# Substitutions in a minibinder against Ole e 1

The target was the major pollen allergen Ole e 1 from Olea europaea.

Target sequence: EDIPQPPVSQFHIQGQVYCDTCRAGFITELSEFIPGASLRLQCKDKENGDVTFTEVGYTRAEGLYSMLVERDHKNEFCEITLISSGRKDCNEIPTEGWAKPSLKFKLNTVNGTTRTVNPLGFFKKEALPKCAQVYNKLGMYPPNM

Starting binder sequence: DEIDKKLIKEALAKELGEKAEDVVLEAMILVDEIQGQKQYIVYYKDYIYMIFRNKKKEAIIVAFEDA

Modelled complex:
């Protein structure tokens, strides 16, 4: 303990990655969580745009990832971006409509050391036939009308 | 649409563990409508919600993100 340590706020950013088997742009009962998917967390100072933190993360069981951010700066915006699912049948990164390839969020210092963010999904190459039943249960039409 | 507004406030209240009467929307924007299905972008507190008012007249919150 020869070197003083500055105060460090540490947060775990947690979320899930899924296969959007219905190409819905949101998670459904037919969605499949993807272990082994990769994604990037990048944080920037919002006044000067400098990258302050970047890390590649990987999902484990149930498509869960947890990425450690060692500092909490109120002047930072962070973005989590999908990289690869590791599945040939479900590796399309959404780019249009409501479905998003990334999540933007602010770090904050409220109670707890974990921030849970919304799930992100890769599009399945072909929507499952059973998706019609899912949309019917939701009272909705498929997105690509 | 005052009926859709009530449905959305009830759905948000249920999702967030609040009372519907305490939910005051900052904005409610209709962004698409197809055959009785409506898609709304809703601002509440520090979040943006994607909410469908489906053809059964139910409000379904499908996603959210920081505002």

All structures and binding effects described here were predicted by computation, not measured in a laboratory.

## 1. N to K at position 54

Changing the binder from N to K at position 54 was predicted to hurt binding. In the starting design, the initial reference, this strand 3 asparagine hydrogen-bonded to the backbone of target L138 and lay against G139. The lysine variant could not be placed reliably and was set aside.

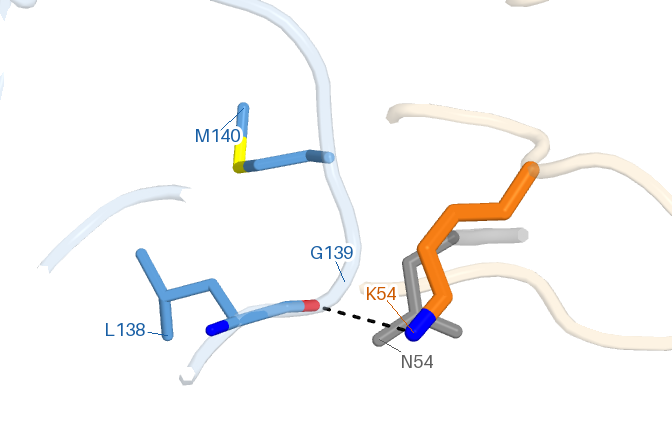
N to K at position 54, with the old side chain gray, the new one orange and target L138, G139 and M140 blue. The close-ups each come from a single predicted structure, whose polar contacts are dashed; the text goes by what most predictions agree on, which may be fewer bonds.

## 2. K to Q at position 56 and D to W at position 66

This variant was predicted to bind about as strongly as the reference, which was retained. Binder loop residue 56 went from resting on target G139 to grazing L138 and G139. On strand 4, residue 66 traded a salt bridge with target R115 for packing against F105 and R115, while binder F64 gained contact with target N118. Gains and losses may have cancelled.

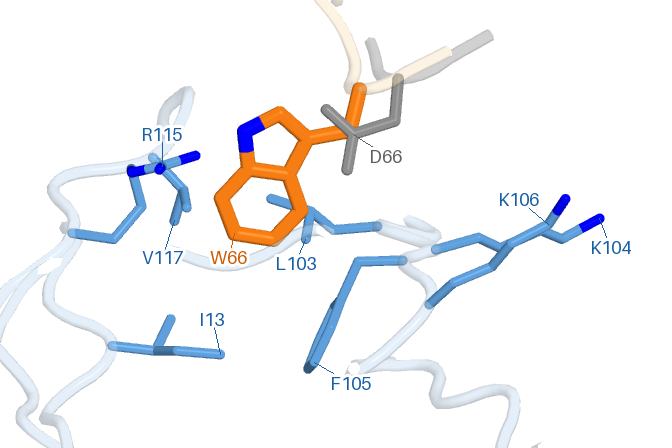
D to W at position 66, near target F105 and R115.

## 3. M to S at position 50

In the variant with M to S at position 50, modelled recognition roughly equalled that of the reference, so methionine stayed. This strand 3 side chain had touched target W98, whereas serine made no lasting contact, suggesting that the interaction contributed little.

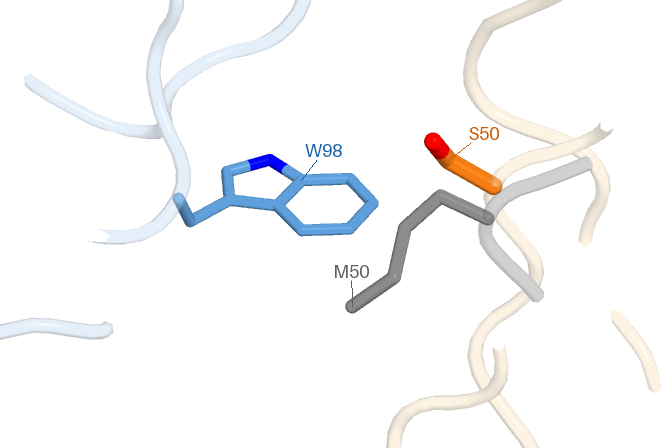
M to S at position 50, beside target W98.

## 4. K to Y at position 55

With K to Y at position 55, predicted affinity rose, and the variant became the reference. This loop residue kept its backbone hydrogen bond to target G139 and its packing against G139 and Y141, and now also reached M140. Binder Q35 gained a backbone hydrogen bond to target Y141. An aromatic ring probably covered this largely nonpolar patch better than a flexible lysine.

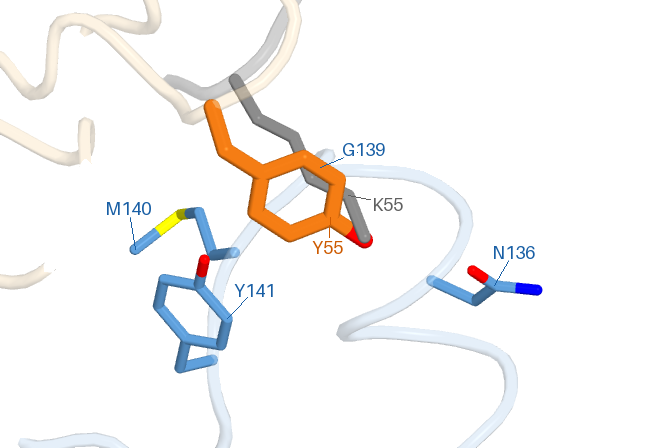
K to Y at position 55, with target G139, M140 and Y141.

## 5. F to Y at position 52 and V to I at position 62

Together, these substitutions were predicted to hurt binding severely and were dropped. Binder residue 52, on strand 3, still met target M140, and residue 62, on strand 4, still met target F26. The contacts did not explain the loss, and neither substitution could be singled out.

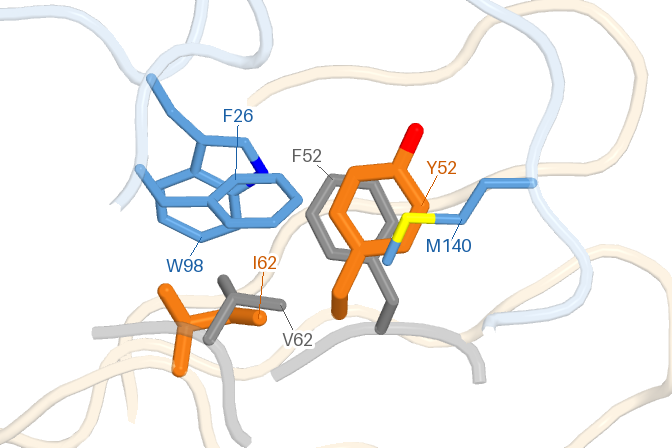
F to Y at position 52 and V to I at position 62, with target F26, W98 and M140.

## 6. I to E at position 41 and F to K at position 64

This variant was predicted to bind far more strongly than the reference and replaced it. Binder E41, on strand 2, lay against target W98 as isoleucine had, while residue 64, on strand 4, lost a marginal contact with target N118.

The binder shifted, bringing its V31 and D32 against target G97 and leaving D32 near the like-charged target E96. Binder Q35 lost its backbone hydrogen bond to target Y141, Q37 its contact with target M140, and E65 a salt bridge with target K100. The new placement may underlie the gain, which could not be assigned to either substitution alone.

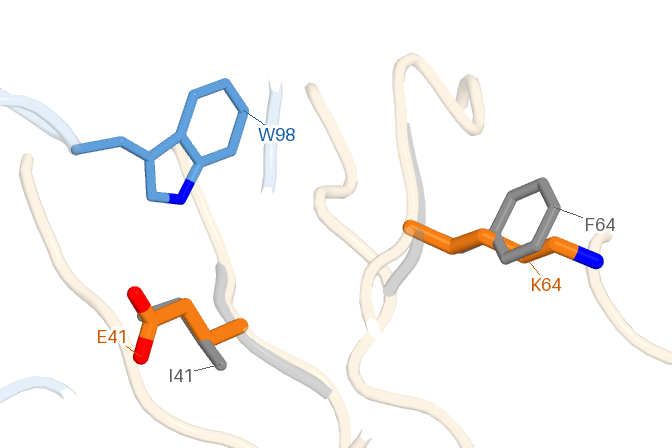
I to E at position 41 and F to K at position 64, with target W98 and the old binder overlaid on the new pose.

## 7. Y to R at position 40 and E to D at position 41

In this variant, predicted recognition was far poorer, and the reference stood. On strand 2, binder Y40 had made a backbone hydrogen bond to target W98, and binder E41 had rested against the same residue. Disturbing them may have unseated the strand, but no dependable pose emerged to show how.

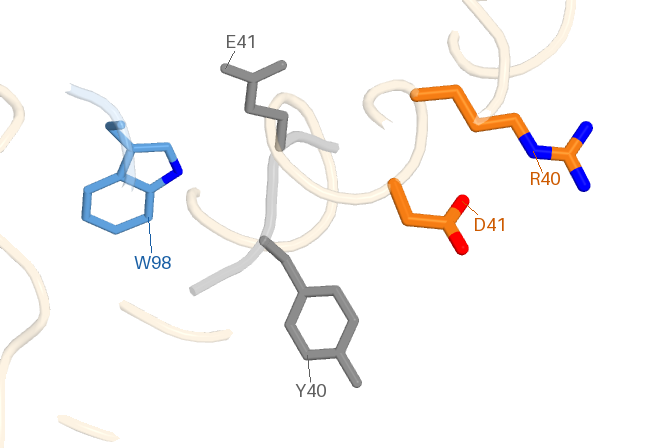
Y to R at position 40 and E to D at position 41, overlaid on the earlier pose near target W98.

## 8. E to Q at position 65

With E to Q at position 65, computed affinity stayed about where it was, and glutamate was retained. Both side chains on strand 4 contacted target V117 and N118 and hydrogen-bonded to the N118 backbone. Glutamine added a hydrogen bond to N118, perhaps merely replacing one with water.

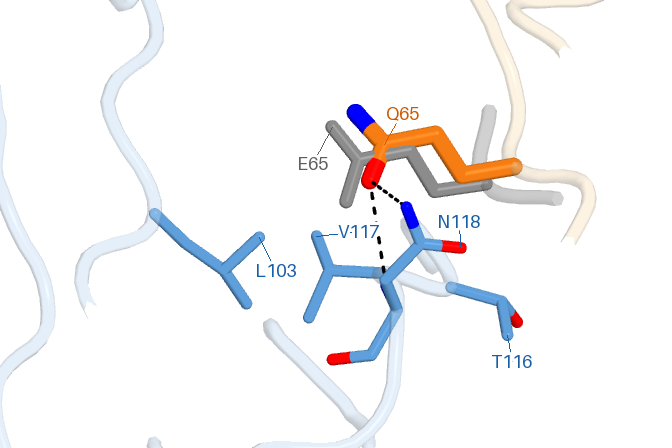
E to Q at position 65, beside target V117 and N118.

## 9. F to Y at position 52

On its own, F to Y at position 52 was predicted to hurt greatly and was discarded. Tyrosine kept the contacts with target F26 and M140 and added W98, but the binder moved and its V31 left target G97 and W98. A hydroxyl is plausibly costly among these nonpolar side chains, which would also fit variant 5.

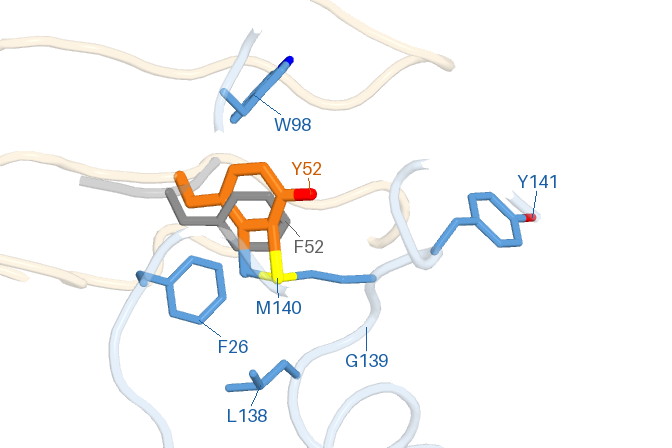
F to Y at position 52, among target F26, W98 and M140.

## 10. Q to L at position 37

The variant with Q to L at position 37 was predicted to bind far less strongly and was not kept. Glutamine, on strand 2, had lain against target Y141 and hydrogen-bonded to its backbone. Leucine, whose side chain cannot form that bond, only brushed target M140. The pose shifted, and binder V31 lost target G97 and W98. New contacts from binder F52 to target W98 and from binder K64 to target N118 apparently did not compensate.

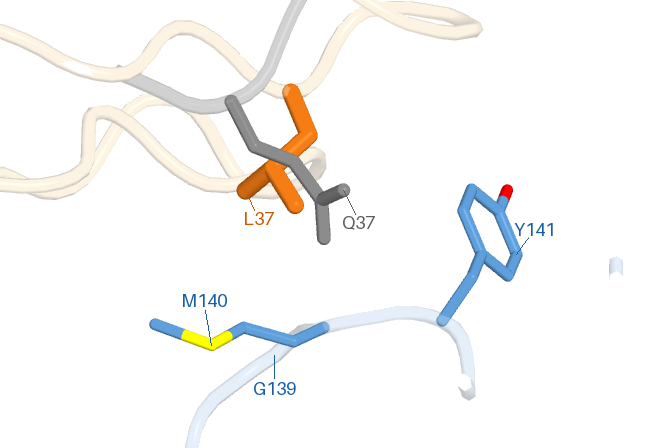
Q to L at position 37, near target M140 and Y141.

## 11. F to D at position 52

In the variant with F to D at position 52, modelled recognition was far poorer, so phenylalanine stayed. Its packing against target F26 and M140 disappeared, and the binder adopted a different pose in which aspartate skimmed target R115, T116 and N118. The nonpolar patch probably could not accommodate a short, charged side chain.

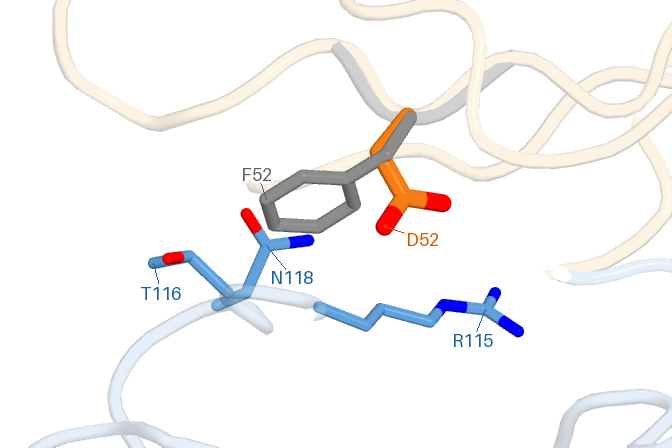
F to D at position 52, with target R115, T116 and N118 and the old binder overlaid on the new pose.

## 12. N to H at position 54

With N to H at position 54, predicted affinity fell sharply, and the reference was unchanged. Asparagine had fitted against target L138 and G139 while hydrogen-bonding to the L138 backbone. As with lysine, no reliable pose was found, suggesting that the bulkier ring could not reproduce this fit.

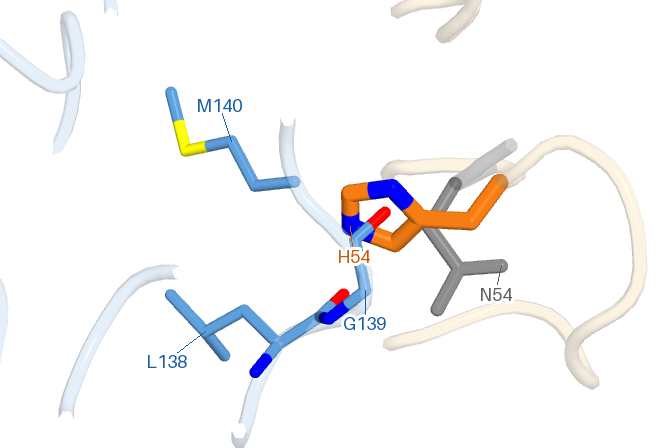
N to H at position 54, overlaid on the earlier pose beside target L138, G139 and M140.

## 13. N to R at position 54

Changing N to R at position 54 was predicted to hurt severely and was rejected. Arginine lay against target Y141 instead of bonding to the L138 backbone. In the shifted pose, binder Q37 reached target M140, but binder V31 lost target G97 and W98. All three replacements for asparagine were larger, pointing to a need for its compact amide.

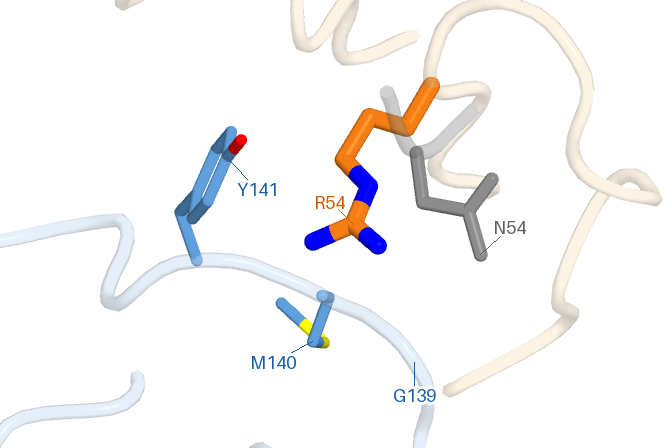
N to R at position 54, with target G139, M140 and Y141 and the old binder overlaid on the new pose.

## 14. V to Y at position 62

The variant with V to Y at position 62 was predicted to bind far more weakly and was dropped. Valine had touched target F26 and W98, whereas tyrosine met only F26. The pose shifted: binder D32 and F52 gained target W98, and the binder K64 backbone bonded to target N118, but binder V31 lost target G97 and W98. The large ring may have displaced the binder.

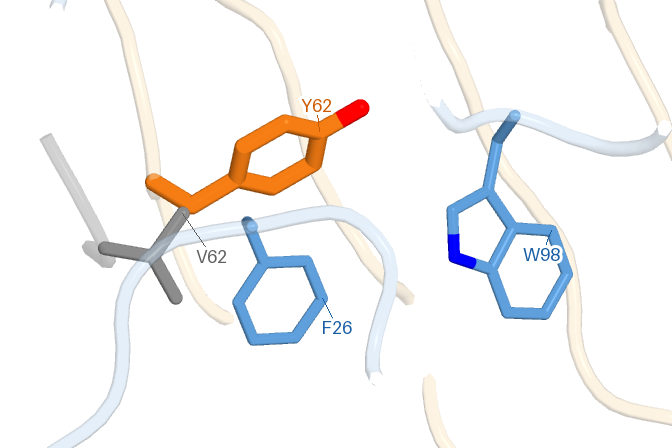
V to Y at position 62, with target F26 and W98.

## 15. Q to M at position 39

In the variant with Q to M at position 39, predicted recognition improved, making it the reference. This strand 2 residue gave up a hydrogen bond to the target W98 backbone but kept packing against W98 and added F26. Binder D32, I34 and Q37 also closed onto target W98, and binder D32 moved away from the like charge of target E96. Better nonpolar coverage probably outweighed the losses, which included binder V31 against target G97 and the backbone bond from binder Y40 to target W98.

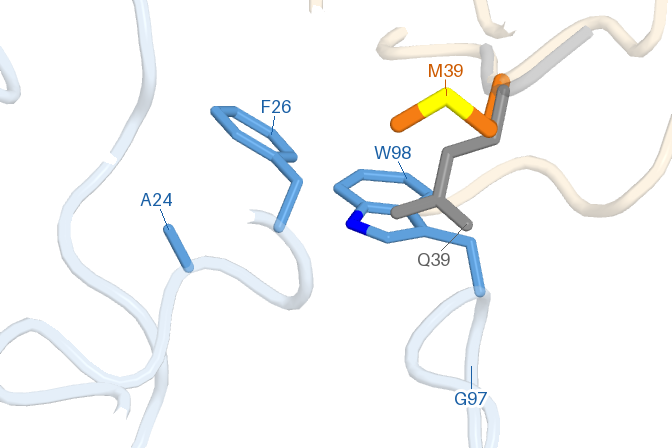
Q to M at position 39, near target F26, G97 and W98.

## 16. V to Y at position 62 and A to Q at position 67

With these substitutions, computed affinity fell steeply, and neither was kept. Binder residue 62 still contacted target F26, while terminal residue 67 lost its backbone hydrogen bond to target R115 and scarcely reached it. Binder D32 gained a hydrogen bond to the target W98 backbone, but binder V31 lost that residue. The result agreed with variant 14 and left the effect of glutamine unresolved.

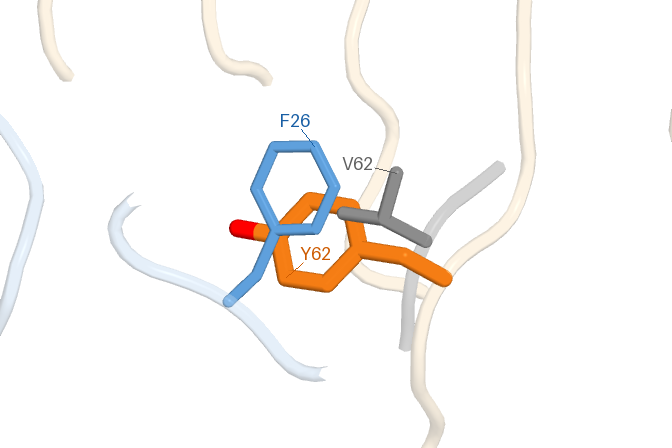
V to Y at position 62, beside target F26.

## 17. M to T at position 39

Changing M to T at position 39 was predicted to hurt greatly, so methionine remained. Threonine touched target W98 but not F26, and binder E41 lost a salt bridge with target K100. The short, branched side chain was probably unable to span both rings.

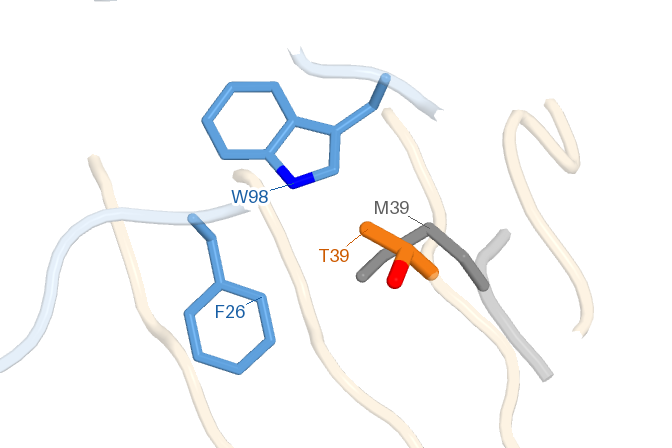
M to T at position 39, with target F26 and W98.

## Final design and target preferences

The best design was variant 15, predicted to bind far more strongly than the start, with a confidently modelled interface. It carried Q to M at position 39, I to E at position 41, K to Y at position 55 and F to K at position 64.

Final binder sequence: DEIDKKLIKEALAKELGEKAEDVVLEAMILVDEIQGQKMYEVYYKDYIYMIFRNYKKEAIIVAKEDA

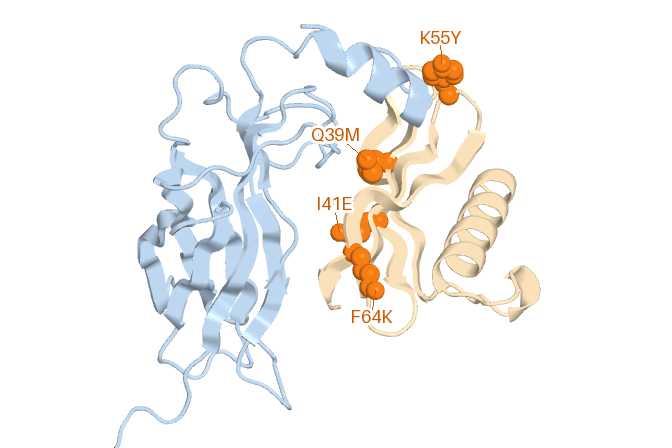
The final complex, with the target pale blue, the binder pale orange and side chains that differ from the start as orange spheres.

The predictions favored well-fitted nonpolar side chains over target F26, W98 and M140: a long, flexible methionine at binder position 39, phenylalanine at 52 and a small valine at 62. Along target L138 to Y141, they favored amides at binder positions 37 and 54 that bond to the target backbone, together with an aromatic ring at 55. Binder E41 and K64 were favored as a pair, with E41 forming a salt bridge to target K100 in the final model.

Binder positions 50, 56, 65 and 66 tolerated the substitutions tried. The predictions argued against a hydroxyl or negative charge at 52, larger residues at 54, a bulky ring at 62, leucine at 37 and a short side chain at 39.